Substitutions in a nanobody against a VRR-NUC domain protein

The target is a VRR-NUC domain-containing protein from Selenomonadaceae: MTDILEKEIEKKLKARLEKSGCLVLKFVSPGNAGVPDRLIITPSGRMCFVELKRPGGKLRPLQKLWRGKLRRYQVEYFKVENEIEIEKVLEWTKKEGDAK

The starting binder is a nanobody: QVQLVESGGGLVQAGGSLRLSCAASGYTRRIQIMGWFRQAPGKEREGVAAMLIPLGITLYADSVKGRFTISRDKGKNTVYLQMDSLKPEDTATYYCAAGGGSEGLESYLQWGQGTQVTVSS

The predicted pose of the binder on its target:
Amino acid sequence: MTDILEKEIEKKLKARLEKSGCLVLKFVSPGNAGVPDRLIITPSGRMCFVELKRPGGKLRPLQKLWRGKLRRYQVEYFKVENEIEIEKVLEWTKKEGDAK
Amino acid sequence: QVQLVESGGGLVQAGGSLRLSCAASGYTRRIQIMGWFRQAPGKEREGVAAMLIPLGITLYADSVKGRFTISRDKGKNTVYLQMDSLKPEDTATYYCAAGGGSEGLESYLQWGQGTQVTVSS
Repeated sequence: MTDILEKEIEKKLKARLEKSGCLVLKFVSPGNAGVPDRLIITPSGRMCFVELKRPGGKLRPLQKLWRGKLRRYQVEYFKVENEIEIEKVLEWTKKEGDAK
Repeated sequence: QVQLVESGGGLVQAGGSLRLSCAASGYTRRIQIMGWFRQAPGKEREGVAAMLIPLGITLYADSVKGRFTISRDKGKNTVYLQMDSLKPEDTATYYCAAGGGSEGLESYLQWGQGTQVTVSS
């Protein structure tokens, strides 16, 4: 029941990312609690994880720990709870300046 | 360019096991992810298992968790997919993929040619 808004956000994020040519993958990582459940891979091979939340949702402590760990290994992380964060992910997927 | 060579597919009875291999060669220095995808006829390609190479983190689709194990041969860019307790629903063409940037370059996911896995009931 409480998942309805999260599913709507997921659907929109997936549709827009796939339209941009990205892979949107859903995985679990046994033994690694708090790893985000979406992996995004751009056409250029860059990757980020996305943690989906309903509006107002908060990261749990293990999710925050994984955010820091992934970022240290140059794997970007987004918490997505609304369209503003969807736009941030899309902007991130379009950056080519990293080729330098 | 990265070249990916898959092996290990075949025909197996339900409940059986197969081990797929994927060896990466060429410009492999900066591979960040390697993994397995599958596609059955008329369906979208879906992720099965992957490994984030620097971190060693393994990732699985829910449908294969506990039955499939991804692993890596250290010192080589070779990943394996051990598939146990196979079901007819696992029947698909399995593709290896590798991604991640080369130094200062565009780097798309590279795909293998695919290997058929058929699970008979």

The site is a largely hydrophobic stretch of target strands, including Leu25, Phe27, Ile41, Met47 and Phe49, bordered by loops and a helix bearing Trp66 and Tyr73. Numbering is sequential along each chain, with no antibody scheme applied. Each variant alters the template, the best binder so far. Every structure and every effect on binding is a computational prediction, not a measurement.

1. L55K/G104A/L109Q alters CDR2 Leu55, which rests on target Tyr73, CDR3 Gly104, which has no steady contact, and CDR3 Leu109, which meets target Ile41. Carrying these substitutions, the nanobody is probably a weaker binder than the template. It cannot be placed reliably. Making two hydrophobic contacts polar is a plausible cause, though the substitutions cannot be separated.

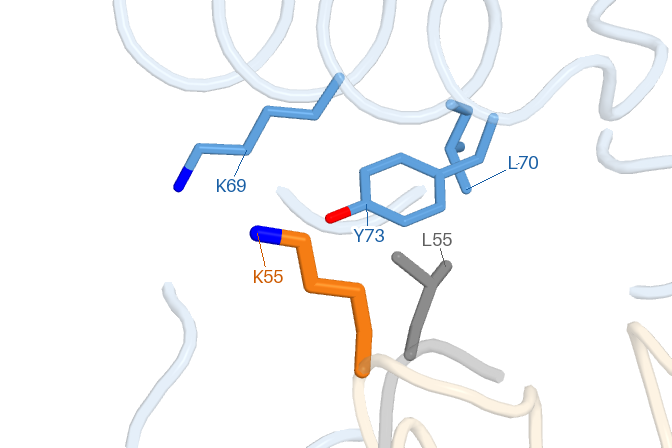
L55K near target Lys69, Leu70 and Tyr73, with the old side chain gray, the new one orange and target residues blue. Each close-up shows one of several predicted models, with close polar atoms joined by dashes; a bond that most other predictions lack is treated as absent in the text.

2. Y108Q replaces a CDR3 tyrosine that grazes target Ser44 and Gly45. Its predicted effect on binding is to improve it. Gln108 forms a backbone-to-backbone hydrogen bond with target Ser44, so a slimmer, polar side chain may let the two loops settle together. This variant becomes the template.

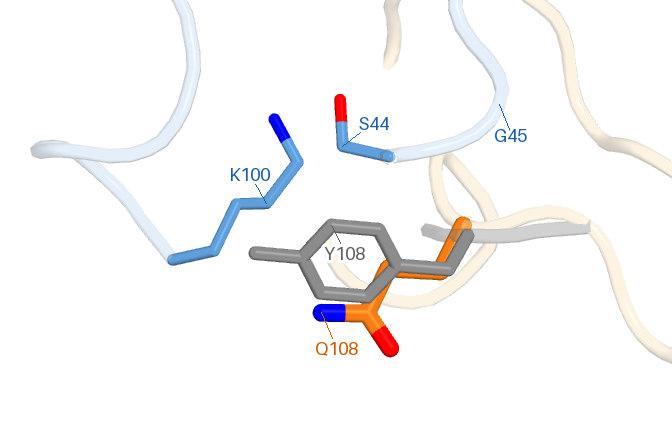
Y108Q near target Ser44, Gly45 and Lys100.

3. L52V/L55H/L109G changes three leucines: CDR2 Leu52 against target Phe49, Leu55 against target Tyr73, and Leu109, now just brushing target Leu23 and Ile41. The likely effect is that binding gets much weaker. No dependable binding mode emerges. Each substitution removes aliphatic surface, and the combined loss may be too great.

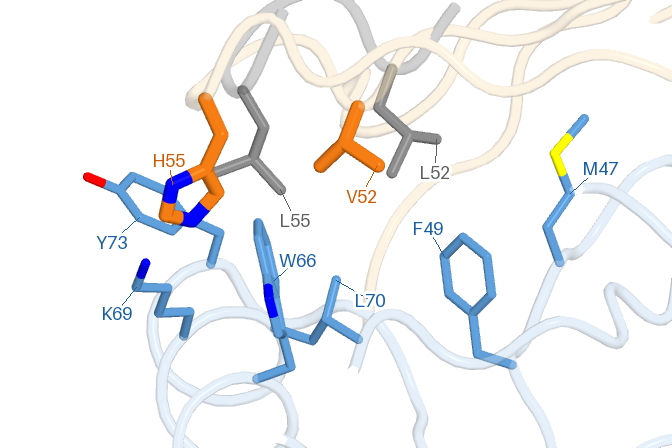
L52V and L55H among target Met47, Phe49, Trp66 and Tyr73.

4. I57N replaces the CDR2 isoleucine lying against target Trp66. With it, the nanobody is probably a far weaker binder than the template. Its placement becomes uncertain. Asparagine is similar in size but polar, suggesting that the target's indole ring needs a hydrophobic partner.

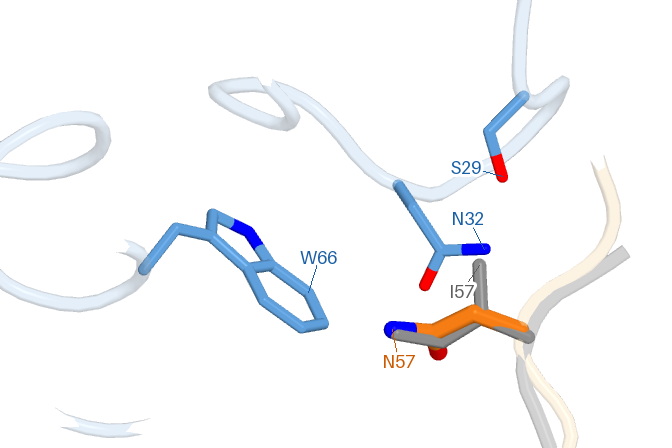
I57N near target Ser29, Asn32 and Trp66.

5. S102D alters a CDR3 serine in glancing contact with target Gln74. What this variant is predicted to do to binding is reduce it. Asp102 finds no steady partner. Repulsion from nearby target glutamates is possible, but the contacts do not establish a cause.

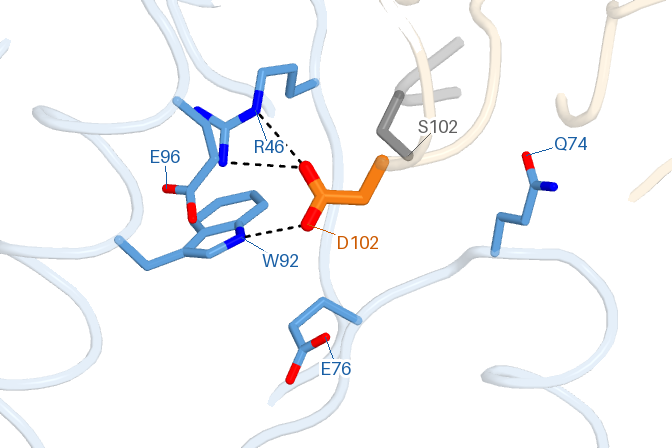
S102D with target Arg46, Gln74, Glu76 and Glu96.

6. Q32M replaces a CDR1 glutamine that skims target Met47 and Tyr73. The likely effect is that binding gets neither stronger nor weaker. Met32 sits more fully against target Met47, but this extra nonpolar contact apparently adds little, and the template keeps glutamine.

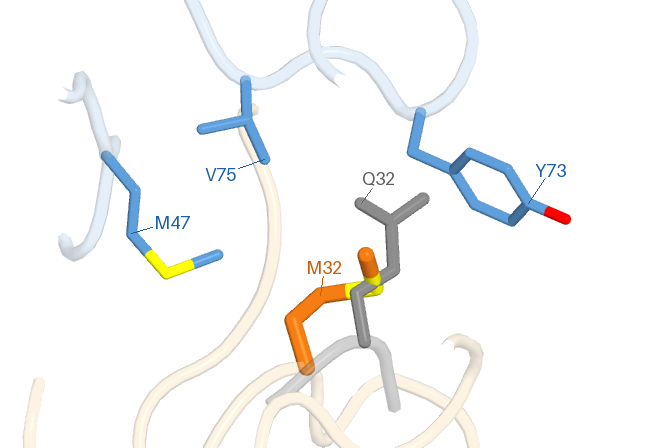
Q32M beside target Met47, Tyr73 and Val75.

7. I57L swaps the isoleucine against target Trp66 for its isomer. Carrying I57L, the nanobody is probably a much stronger binder than the template. Leu57 keeps that contact and also reaches target Asn32 and Val35. Branching one carbon farther from the backbone seems to fit the space better while preserving hydrophobicity. This variant is the new template.

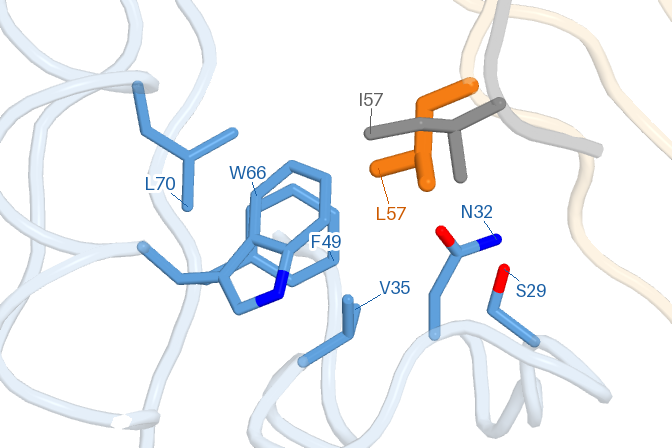
I57L among target Asn32, Val35 and Trp66.

8. L57I/L59Y/L105Y alters Leu57, set against target Asn32, Val35 and Trp66, CDR2 Leu59, against target Phe27 and Phe49, and CDR3 Leu105, which has no steady contact. The computed effect on binding is to reduce it sharply. The complex has no reliable arrangement. Undoing I57L presumably contributes, but the tyrosines may do so too.

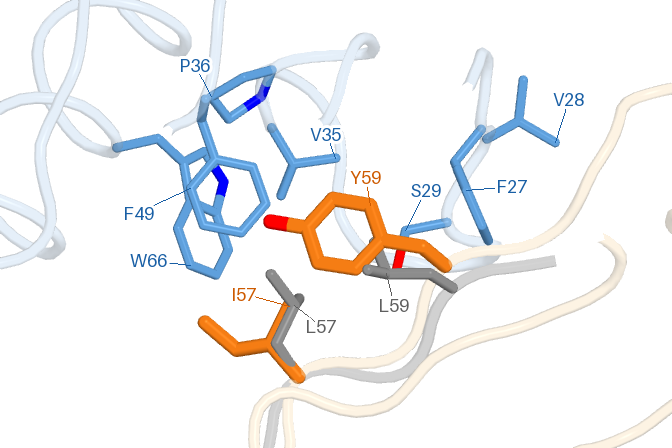
L59Y and L57I near target Phe27, Val35, Phe49 and Trp66.

9. Q32R replaces Gln32, which in this template only grazes target Met47. The likely effect is that binding stays about the same. Arg32 makes the same faint contact, its charged end apparently finding no partner. The template is unchanged.

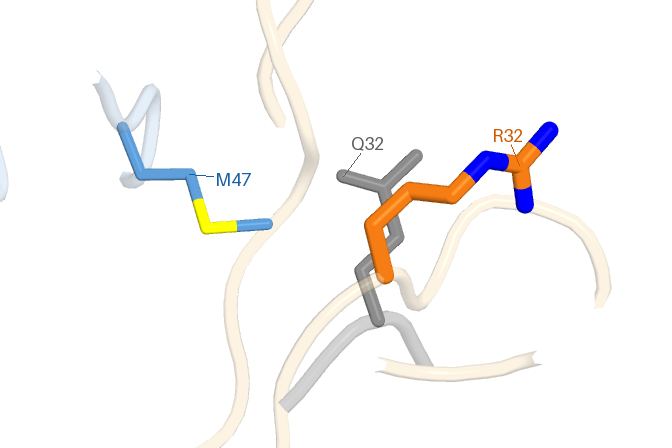
Q32R beside target Met47.

10. Q32F puts an aromatic ring in place of that same glutamine near target Met47. With it, the nanobody is probably a weaker binder than the template. Phe32 contacts target Met47, Tyr73 and Val75, but the binder shifts. Its Phe37 gains target Ile41 and its Leu109 forms a backbone hydrogen bond with target Gly45, while its Ala50 leaves target Phe27. The rigid ring may win contacts at the expense of overall fit.

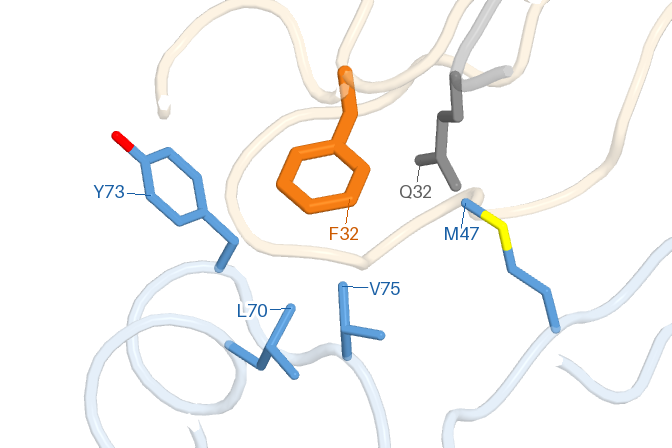
Q32F among target Met47, Tyr73 and Val75.

11. L52I changes the leucine now lying against target Met47 and Phe49. What this variant is expected to do to binding is essentially nothing. Ile52 keeps both contacts, so this patch seems to accept either branching pattern. The template retains leucine.

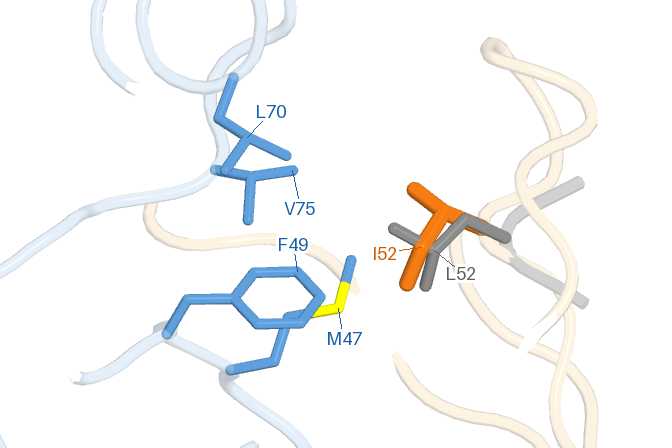
L52I beside target Met47 and Phe49.

12. L55F enlarges the leucine resting on target Tyr73. The likely effect is that binding gets weaker. Phe55 keeps that contact and adds target Lys69, so lost contact is not the explanation. The ring may simply sit less comfortably along the helix.

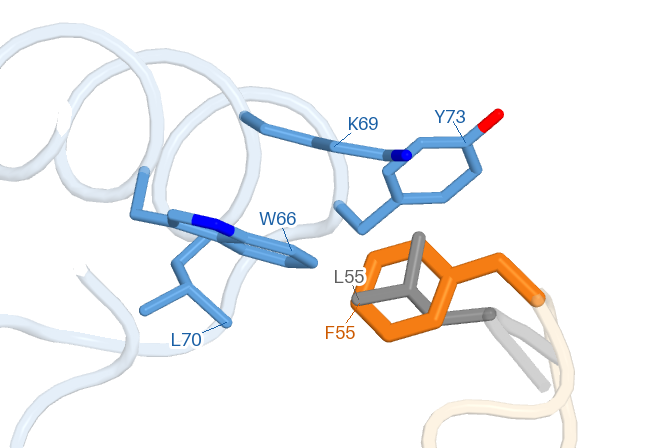
L55F beside target Lys69 and Tyr73.

13. Q32L/I33A/Q108Y alters Gln32, which brushes target Met47, CDR1 Ile33, which presses against that methionine, and Gln108, now lightly touching target Pro43 and Gly45. Carrying all three, the nanobody is probably a far weaker binder than the template. Its position on the target is uncertain. Trimming Ile33 and undoing Y108Q are both plausible causes, but no substitution is isolated.

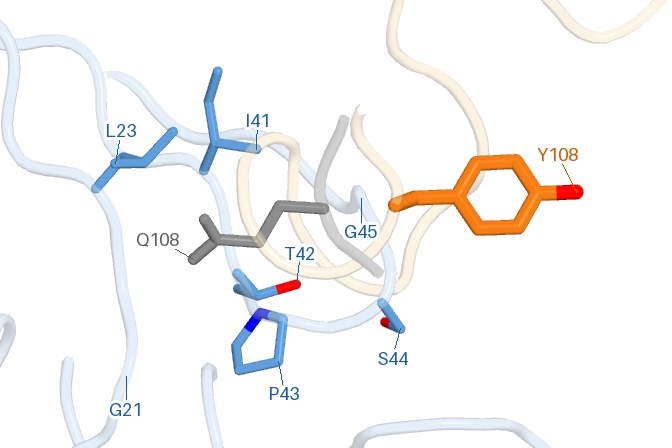
Q108Y near target Pro43, Ser44 and Gly45.

14. L109P replaces the leucine that lies on target Ile41 in this template. Its predicted effect on binding is to reduce it. Pro109 meets target Pro43 and Gly45 instead. Proline has less reach and constrains the backbone, either of which could explain losing the strand contact.

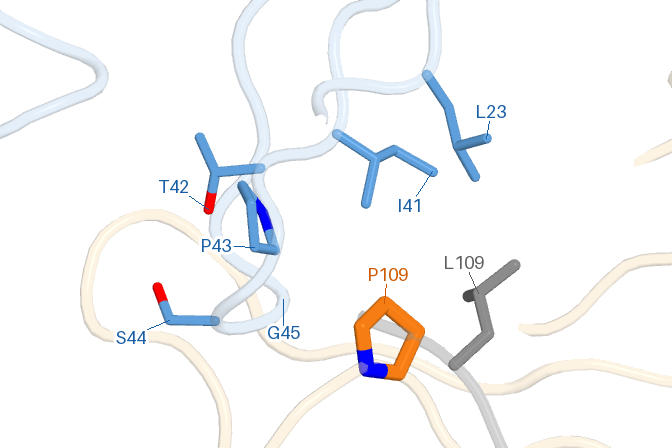
L109P near target Ile41, Pro43 and Gly45.

15. Q32R/L52I/S107N alters Gln32, skimming target Met47, Leu52, against target Met47 and Phe49, and CDR3 Ser107, skimming target Pro43. The likely effect is that binding gets stronger. Arg32 now hydrogen-bonds to the backbone of target Tyr73 and Gln74, Ile52 keeps the leucine's contacts, and Asn107 grazes target Ser44. Binder Ile33 also gains target Ile41. Arginine suits the free carbonyls at a helix end, yet Q32R and L52I were each neutral alone, so the gain may come from S107N or from the combination. All three enter the template.

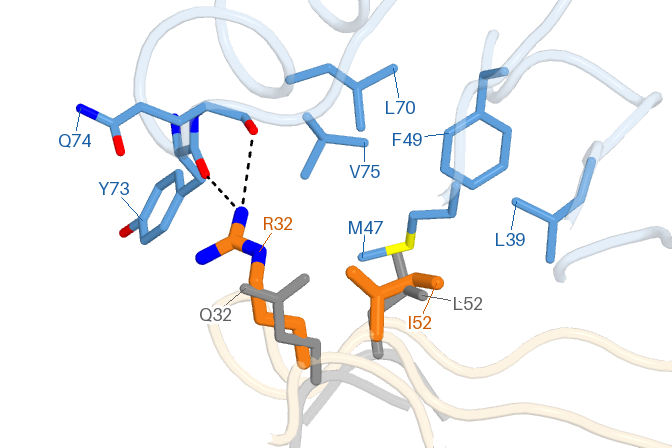
L52I and Q32R near target Met47, Phe49, Tyr73 and Gln74.

16. L57F enlarges the leucine nestled among target Asn32, Val35 and Trp66. With it, the nanobody is probably a much weaker binder than the template. No trustworthy binding mode is found. Given the earlier variants here, this space appears to select for shape as well as hydrophobicity, and a phenyl ring is likely too bulky.

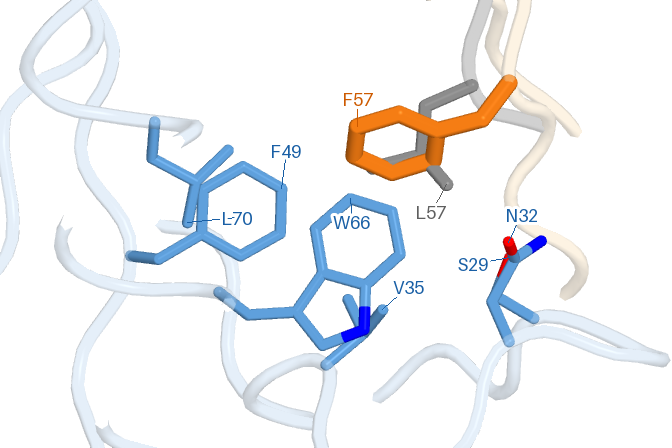
L57F among target Asn32, Val35 and Trp66.

17. Q108M replaces Gln108, now in light contact with target Pro43 and Ser44. What this variant is predicted to do to binding is reduce it greatly. Met108 grazes those residues and target Gly45, while contacts elsewhere rearrange. Binder Gly101 and Ser102 gain backbone hydrogen bonds to target Met47, Arg46 and Gln74. However, binder Arg32 loses its bond to target Gln74, Ile33 leaves target Ile41, and Ala61 leaves target Phe27. As glutamine also outperforms tyrosine, its amide may help CDR3 adopt a conformation that suits the wider interface.

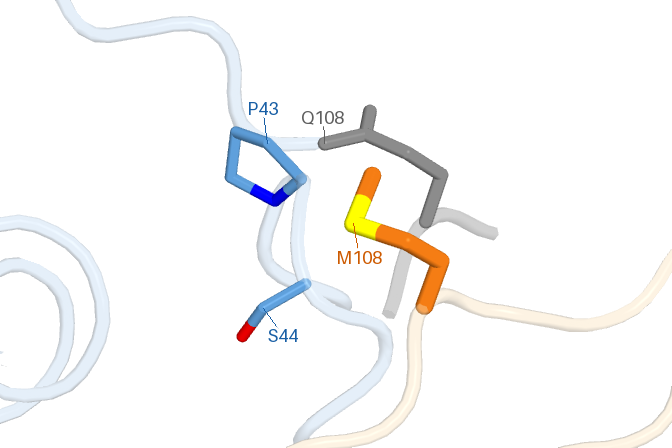
Q108M beside target Pro43 and Ser44.

18. I33F replaces the isoleucine spanning target Ile41 and Met47. The likely effect is that binding gets neither stronger nor weaker. Phe33 keeps both contacts, suggesting room for a larger hydrophobic group but no reward for it. The template keeps isoleucine.

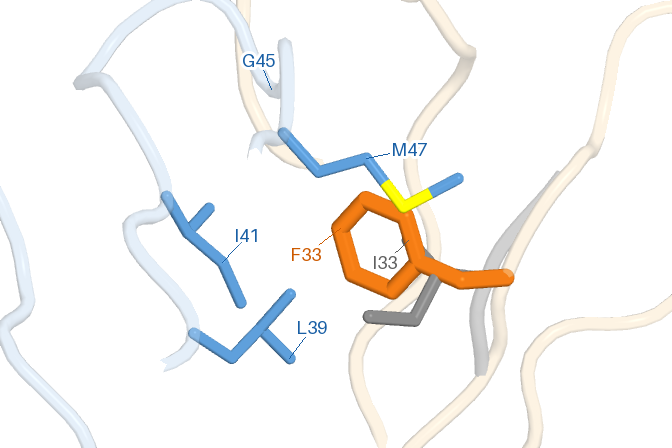
I33F beside target Ile41 and Met47.

19. L59Y replaces the leucine against target Phe27 and Phe49. Carrying L59Y, the nanobody is probably a far weaker binder than the template. Tyr59 still meets both rings, but binder Arg32 loses its hydrogen bonds to target Tyr73 and Gln74, and binder Ala61 leaves target Phe27. The larger, hydroxyl-bearing side chain may pry the surfaces apart, and could also have contributed in variant 8.

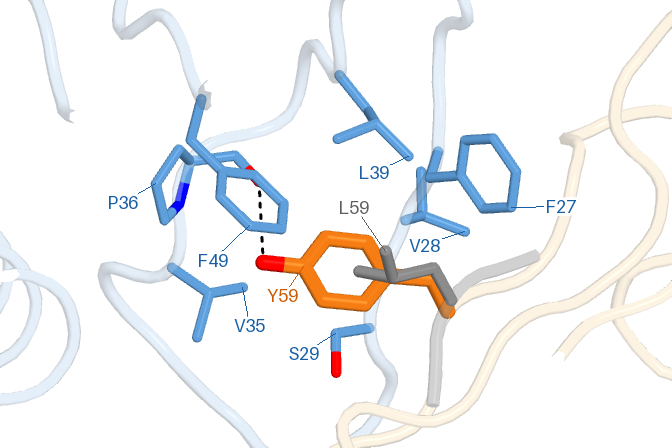
L59Y beside target Phe27 and Phe49.

The best design overall is variant 15, which carries Q32R/L52I/I57L/S107N/Y108Q and is predicted to bind far more strongly than the starting nanobody, in a confidently modelled complex: QVQLVESGGGLVQAGGSLRLSCAASGYTRRIRIMGWFRQAPGKEREGVAAMIIPLGLTLYADSVKGRFTISRDKGKNTVYLQMDSLKPEDTATYYCAAGGGSEGLENQLQWGQGTQVTVSS

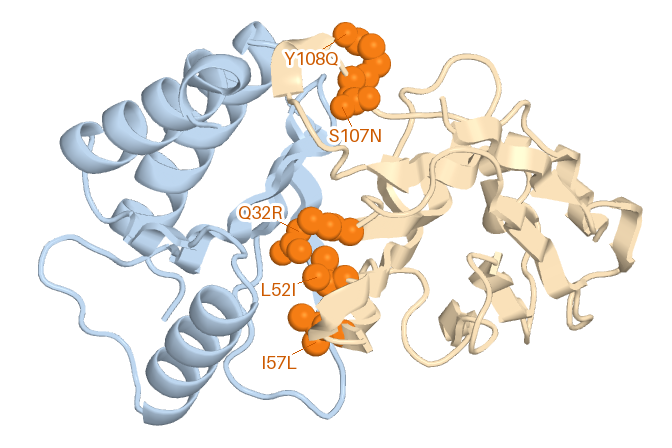
The final complex, with the target pale blue, the binder pale orange and side chains that differ from the start as orange spheres.

Against this target, the predictions favor a hydrophobic CDR2 built from well-fitting aliphatic side chains. Binder position 57 prefers leucine against target Asn32, Val35 and Trp66. Leucine also suits position 59, against target Phe27 and Phe49, and position 55, against target Tyr73. Position 52 accepts leucine or isoleucine over target Met47 and Phe49.

Outside CDR2, they favor isoleucine or phenylalanine at binder position 33 and leucine at 109, both reaching target Ile41. The edges of the interface suit polar residues: glutamine at 108 beside the target's Pro43–Gly45 loop and, in combination with Ile52 and Asn107, arginine at 32 bonding to the target backbone. Framework contacts, including binder Phe37 on target Leu23 and Leu25 and the backbone pairing of binder Tyr60 with target Val28, support the modelled interface but are not tested by substitution.

The predictions argue against the aromatic replacements tried at binder positions 32, 55, 57 and 59, asparagine at 57, aspartate at 102, methionine or tyrosine at 108, and proline at 109. They reward an added contact only when the rest of the interface accommodates it, so a larger side chain that touches more of the target is not necessarily a better one.